The target is a bacterial helix-turn-helix domain-containing protein.

Target sequence: MTTLKVGIADPEEMKARTMRIARGEEKAKAGDPKVWFASTESFARILSAPNREMLRIIAEQAPDSLDELAALTDRAKSNLSRTLKTMTGYGLIRMERDGRKLAPKLIHDRVVLELALNGRRQPSRRKETDHE

Starting minibinder: SFMMNQVKALLKEFGAKDVIDLTPDEQLKFAAKLLKRLKSEPGADEKTFKKAEKLAQKLVNKYYDYVAKMQQ

Backbone model:
Amino acid sequence: MTTLKVGIADPEEMKARTMRIARGEEKAKAGDPKVWFASTESFARILSAPNREMLRIIAEQAPDSLDELAALTDRAKSNLSRTLKTMTGYGLIRMERDGRKLAPKLIHDRVVLELALNGRRQPSRRKETDHE
Amino acid sequence: SFMMNQVKALLKEFGAKDVIDLTPDEQLKFAAKLLKRLKSEPGADEKTFKKAEKLAQKLVNKYYDYVAKMQQ
């Protein structure tokens, strides 16, 4: 019952920012995206219609293995395995061990993309009159 | 050494024997925790902190390179 907030940022910028936070030179802000995509195209690719259908099946039918998920989605196991690995890396799902099987589980039930249309510039404290 | 003792203690908290045993996201968390711990530790000198900073930078770079590769 949670929302994953995602954003778009250059990976090199995120390396630098993450180090500033780790060194105590910058504070992570409440409301910052938890996950960062390099592009909107990459975001759209991982949350394509087929992949969203797969996530719905995971949530509603709770498959207990990759084999069961493949049967339910009518997708090849190799394709699903790659997609699940990618989604695990983004924190969209986790793989849960049940004996000898690994079963996919949703971590979040919503995704929100925050997109800054004026680039990645930090908000300014400058607030002026309504000149435009 | 002092830094290696701190690394070993933190690895134990993660349930690991070596940094390589951590997942990429765990290595990212490890890097941030290591720097925070050493910054507040009275026994950490500048050379120790700089060594930890180099390790943390490598782990942060590894994480974002991993994420970028997954987006291909």

Every structure and outcome here is a model's prediction, and none has been checked by experiment.

When you put Q71Y into the binder, predicted affinity for the target falls. Q71, at the end of the binder's third helix, rests against the target's F37, S42 and Y90 and hydrogen bonds with A38, R45 and Y90. Tyrosine trades all this for contact with the target's I46. Small gains elsewhere don't compensate, which suggests the site suits a slim, polar amide better than a ring. The starting design remains the incumbent, the best so far and the base for each new step.

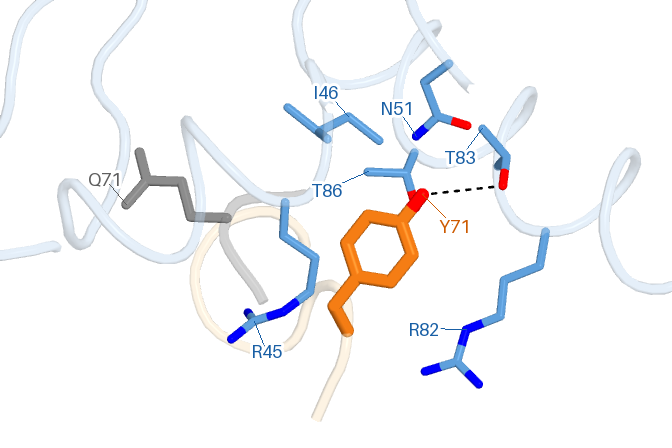
Q71Y near the target's R45, I46 and T86, with the old binder laid onto the new pose; old side chains are gray, new ones orange and target residues blue. In every panel, a dashed line is a polar contact in that particular model; some don't hold up in repeat predictions, and the text doesn't count them.

The outcome of Y64F with A68P is a predicted loss of binding. On helix 3, phenylalanine keeps Y64's packing against the target's M14, K15 and T18, but has no hydroxyl for the hydrogen bond to T18. Proline sits closer to the target's P11 than alanine does, though it tends to disrupt helices. Either mutation could be responsible.

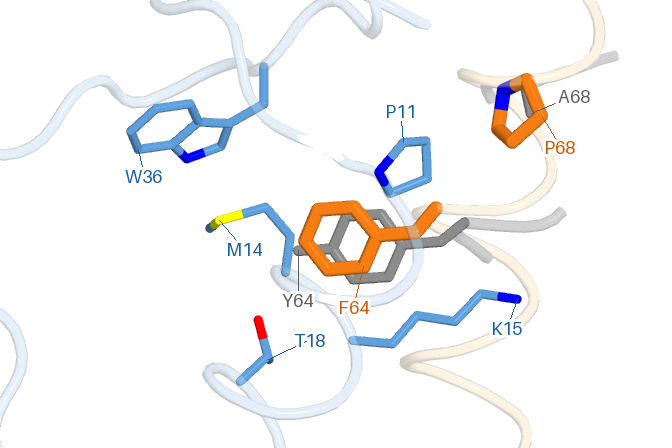
Y64F and A68P beside the target's P11, M14, K15 and T18.

If V60K and M70R go in together, the incumbent is expected to be the better binder by far. The variant has no reliable bound pose. In the incumbent, V60 nestles among the target's K15, T18 and M19, while M70 lies against T86 and G89. Replacing both hydrophobic residues with long, positive ones plausibly spoils that fit, especially so near the target's positive K15.

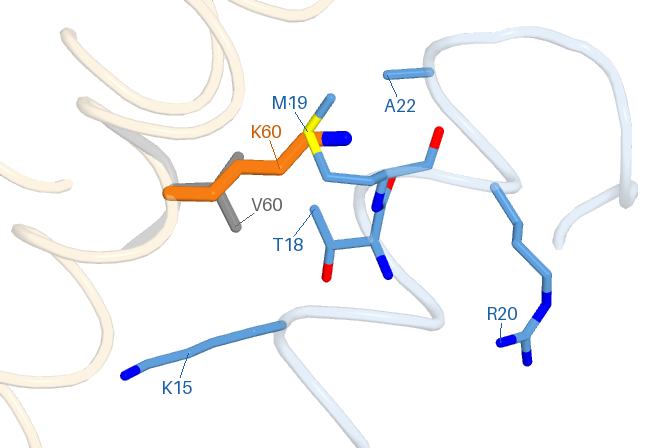
V60K near the target's K15, T18 and M19, with the variant laid onto the earlier design's pose.

Y64L raises a flag for a large predicted drop in affinity. Again the placement is too uncertain to read new contacts from. Leucine is shorter than tyrosine and cannot hydrogen bond to the target's T18, and this version of the binder appears to depend on what tyrosine supplies.

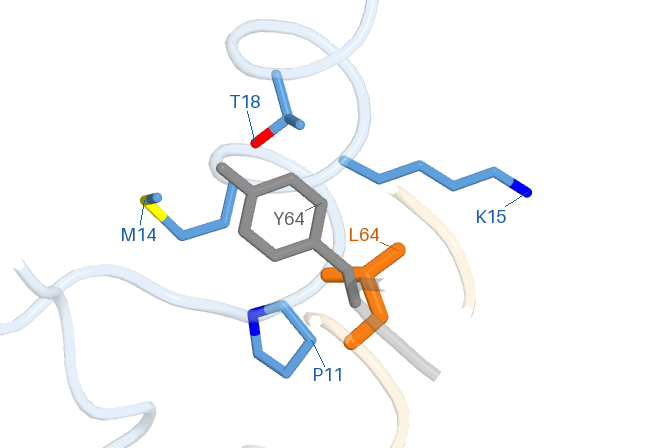
Y64L with the target's P11, M14, K15 and T18.

Predicted binding places A16G about level with the incumbent. This binder loop position makes no lasting contact with the target as either alanine or glycine. The binder's M70 loses touch with the target's G89 at little apparent cost, and the mutation is not kept.

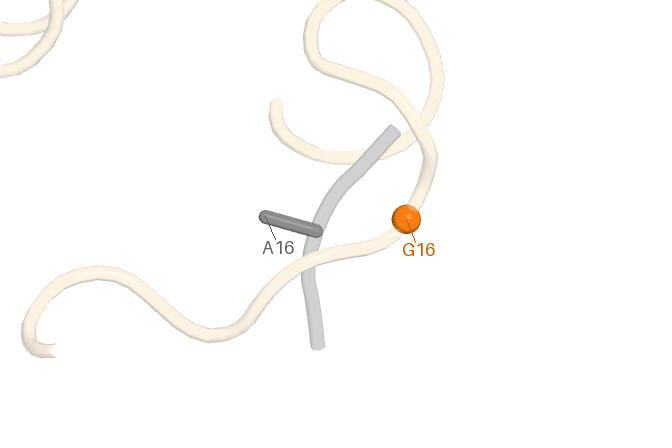
A16G, with the old binder laid onto the new pose and no target residue near enough to draw.

Put Y63V into the binder, and modelled affinity rises. Neither side chain at this helix 3 position holds a steady target contact, but the pose shifts. P24, on the binder's second helix, now meets the target's V35, G89 and Y90. In exchange, the binder's K39 loses its hydrogen bond to the target's R23 backbone, and V60 and Y64 give up some packing. Removing the bulky ring may let the binder settle differently. Y63V becomes the incumbent.

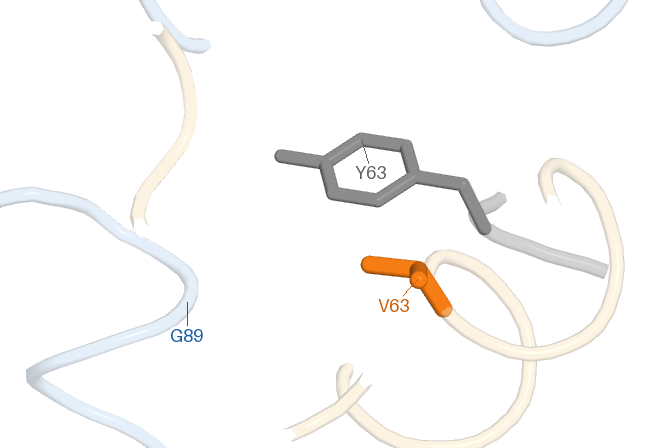
Y63V near the target's G89.

The result of Q27Y is weaker predicted binding. On helix 2, glutamine only grazes the target's G89, whereas tyrosine reaches T18. The binder's V60 also regains contact with the target's K15. These apparent gains don't explain the decline.

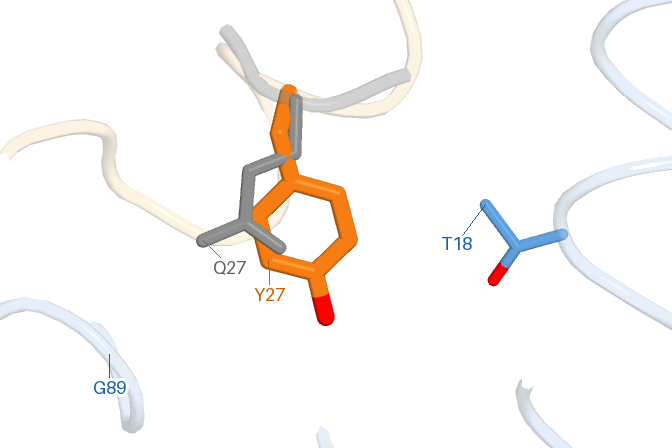
Q27Y with the target's T18 and G89.

With D25W in place, the binder is expected to fall far behind the incumbent. D25, on helix 2, forms a salt bridge with the target's K34. Tryptophan instead spreads across K34, V35 and W36 and hydrogen bonds to the backbone of Y90. The pose moves, pulling the binder's P24 off the target's V35, Y90 and G91. The charge pair and the seating of P24 seem worth more than the ring's added surface.

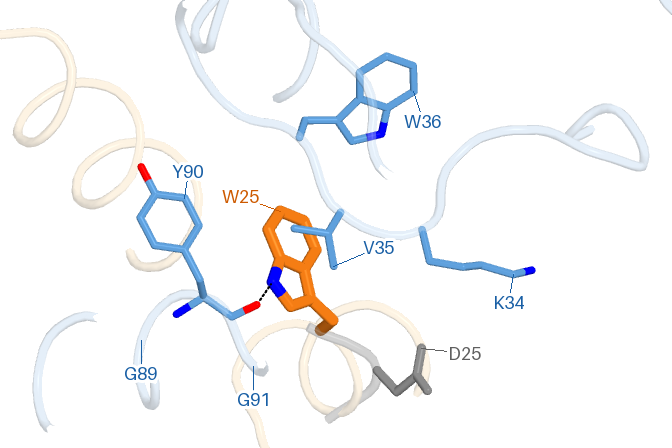
D25W among the target's K34, V35, W36 and Y90.

For A31S with Y64L, the forecast is little change in affinity. Position 31, on helix 2, only brushes the target's A22 before and after. Leucine loses the hydrogen bond to the target's T18 but still covers M14 and K15, and the binder's T23 picks up the target's R94. Y64L alone was very costly earlier, so context matters, though the tolerance could come from Y63V, A31S or both. The pair is not kept.

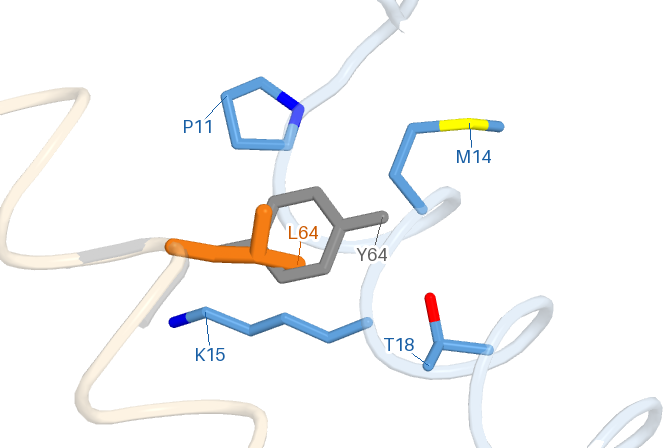
Y64L beside the target's M14, K15 and T18.

The model ranks Y64W with D65I far below the incumbent for binding. Tryptophan still covers the target's M14 and K15 but makes no hydrogen bond to T18. Isoleucine removes D65's salt bridge to K15, and the binder's N61 loses hold of that lysine too. Stripping K15 of its polar partners is a plausible cause, though the larger ring may share the blame.

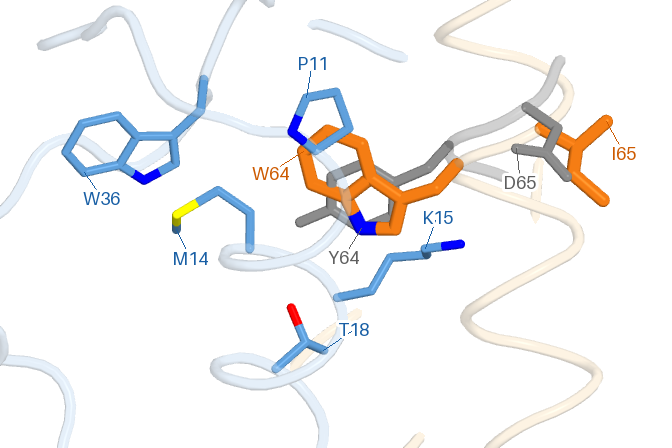
Y64W and D65I around the target's M14, K15 and T18.

When V67I enters the binder, predicted affinity drops. Both valine and isoleucine lie against the target's G89 and Y90 from helix 3, so the contacts offer no clear explanation. There may simply be little room for an extra carbon.

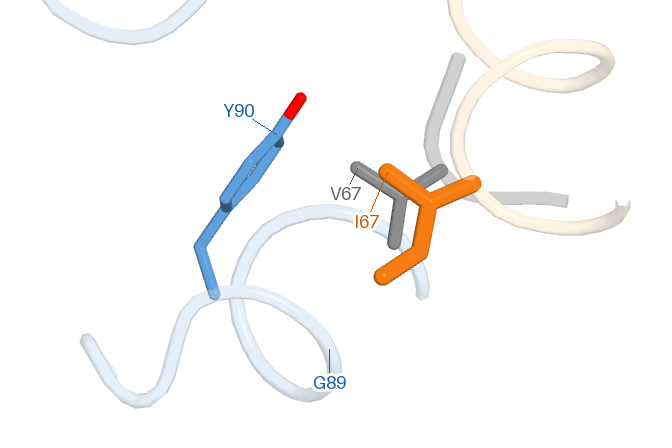
V67I against the target's G89 and Y90.

The outcome of L28S with Y64E is a large computed loss of binding. L28, on helix 2, presses on the target's T18 and I21, which serine hardly reaches. Glutamate stays by the target's K15 but forms no salt bridge, and loses M14 and the bond to T18. The binder's P24 and D25 shed contacts too. Both mutations replace hydrophobic surface with polar groups, and their costs can't be separated.

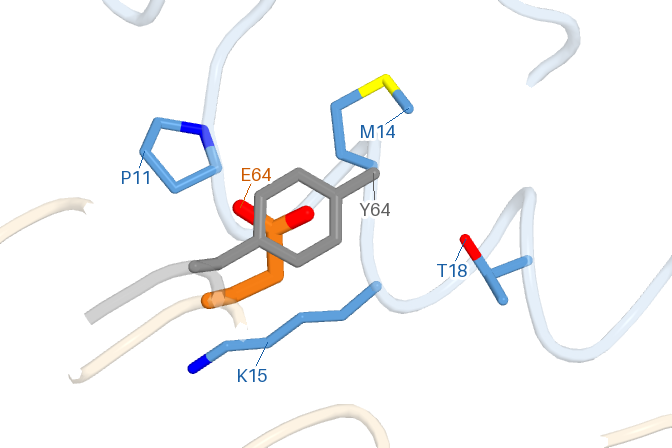
Y64E near the target's M14, K15 and T18.

If L22S goes ahead, the incumbent is predicted to bind far better. L22, in the loop before helix 2, only skims the target's T88 and G89, and serine makes no lasting contact. Yet the pose shifts, and the binder's P24 leaves the target's V35, G89 and Y90. The leucine may matter mainly by holding this loop in position.

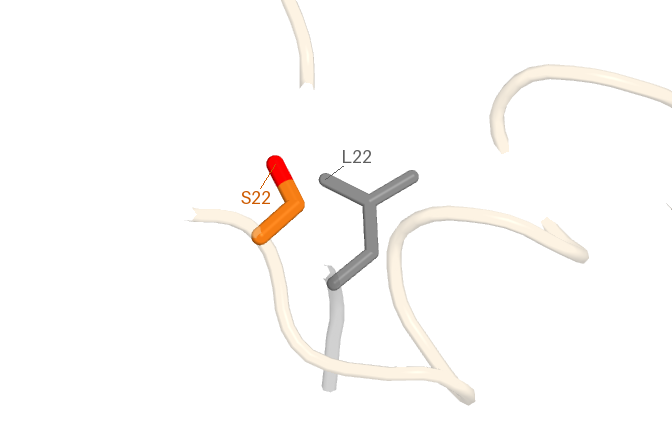
L22S, with the old binder laid onto the new pose and no target residue close enough to show.

Y64N comes with a warning of much lower predicted affinity. Asparagine keeps contact with the target's K15 but loses both M14 and the hydrogen bond to T18. Leucine also lacked that bond when it was tolerated alongside A31S, so the missing hydrophobic cover for M14 looks important here.

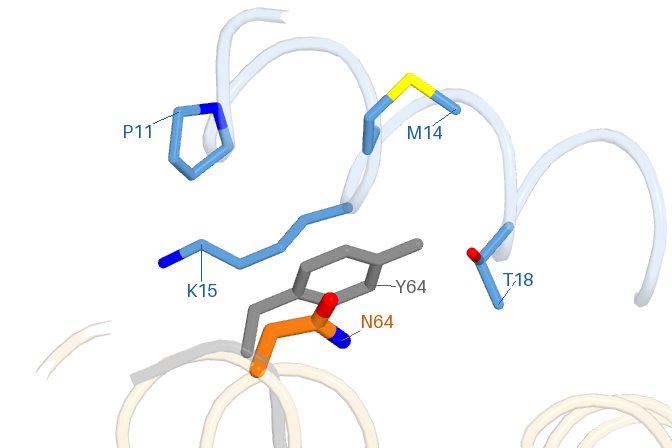
Y64N with the target's M14, K15 and T18.

Modelled binding puts L35A with Y64A well below the incumbent, by a large margin. L35, on helix 2, spans the target's A22 and R23, while alanine reaches only A22. At 64, alanine retains only the target's K15. The pose shifts and the binder's P24 loses much of its footing, probably because the two smaller side chains leave the interface underfilled.

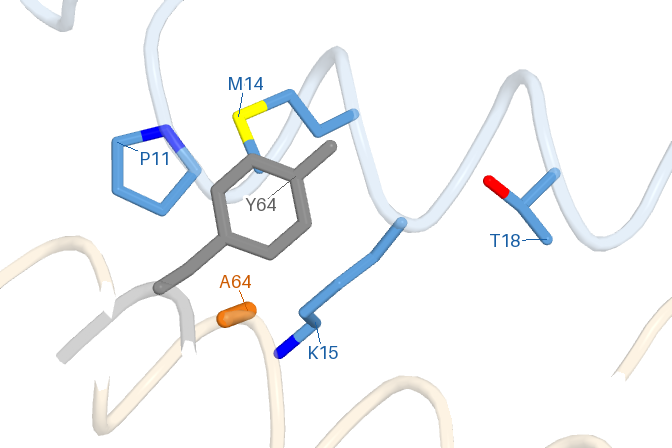
Y64A beside the target's M14, K15 and T18.

Put L28F into the binder, and expected affinity declines. Phenylalanine touches the same target residues as leucine, T18 and I21, so the contacts alone don't account for it. A flat, rigid ring may fit this spot less well than a branched chain.

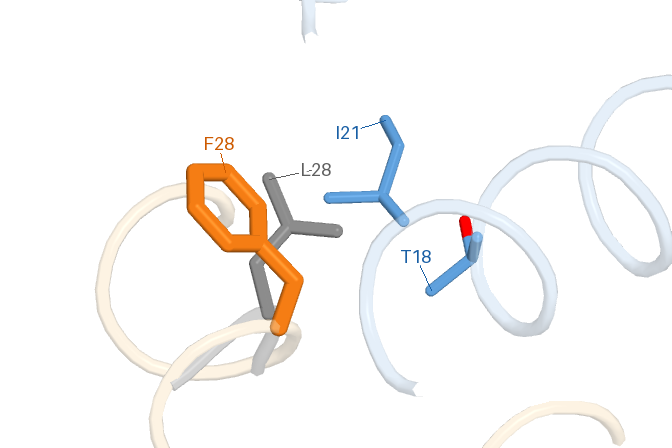
L28F against the target's T18 and I21.

The result of Q6K with A68I is a predicted gain in binding. Position 6, on helix 1, has no steady target contact either way. Isoleucine at 68 reaches the target's P11, adding hydrophobic contact that alanine lacks in the incumbent. That is the visible difference, but an indirect contribution from Q6K can't be excluded. Both mutations join Y63V in the new incumbent.

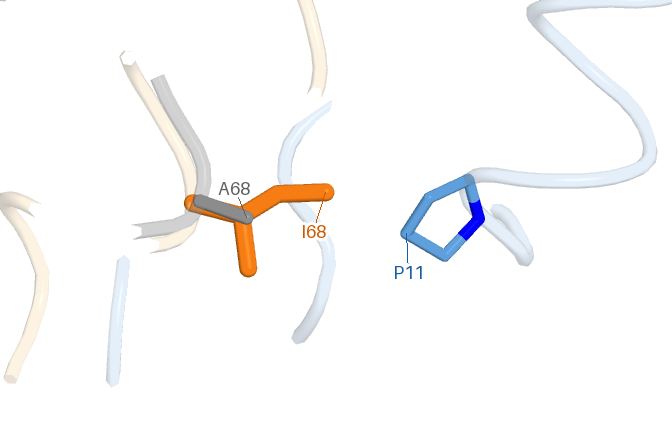
A68I next to the target's P11.

Should E26Q and N61D go in, the binder is expected to trail the incumbent badly. Position 26, on helix 2, stays clear of the target. Aspartate at 61 turns a packing contact with the target's K15 into a salt bridge, but the binder's D21 loses its own bridge to K85, and P24 slips off V35 and Y90. Those distant losses may outweigh the new charge pair, and it is unclear which mutation causes them.

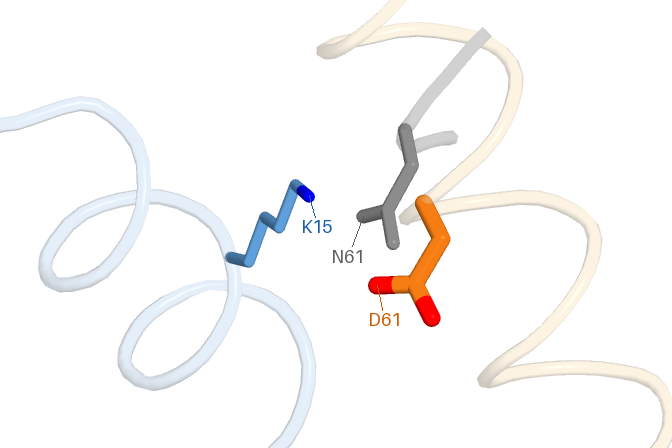
N61D beside the target's K15.

The best design overall carries Q6K, Y63V and A68I. It is predicted to bind far better than the start, with a confidently modelled interface.

Final sequence: SFMMNKVKALLKEFGAKDVIDLTPDEQLKFAAKLLKRLKSEPGADEKTFKKAEKLAQKLVNKVYDYVIKMQQ

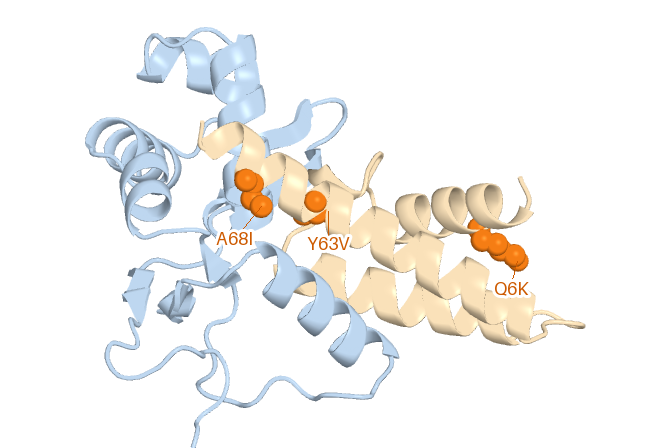
The final complex, with the target pale blue, the binder pale orange and side chains that differ from the start as orange spheres.

The predictions favor a binder that covers the target's helix from P11 to R23 with well-fitted, mostly hydrophobic side chains: leucine at binder positions 28 and 35, valine at 60, tyrosine at 64 and probably isoleucine at 68. Tyrosine is the most dependable choice at 64, where it covers the target's M14 and hydrogen bonds to T18. Leucine passes there in only one context, and every variant with a small or strongly polar replacement does far worse.

Around the target's G89 and Y90, the predictions favor compact residues, with the binder's P24 and V67 making contact, valine rather than tyrosine at 63, and L22 apparently supporting the loop. The binder's M70 covers the target's T86, and Q71 suits the site by S42 and R45. Acidic binder residues meet the target's positive charges, pairing D21 with K85, D25 with K34, E53 with R23 and D65 with K15.

The changes to avoid are new aromatic rings at binder positions 25, 27, 28 and 71, extra bulk at 67, and positive charges placed together at 60 and 70. Be wary, too, of anything that unseats P24, since in these models an added contact or salt bridge does not make up for disturbing that fit.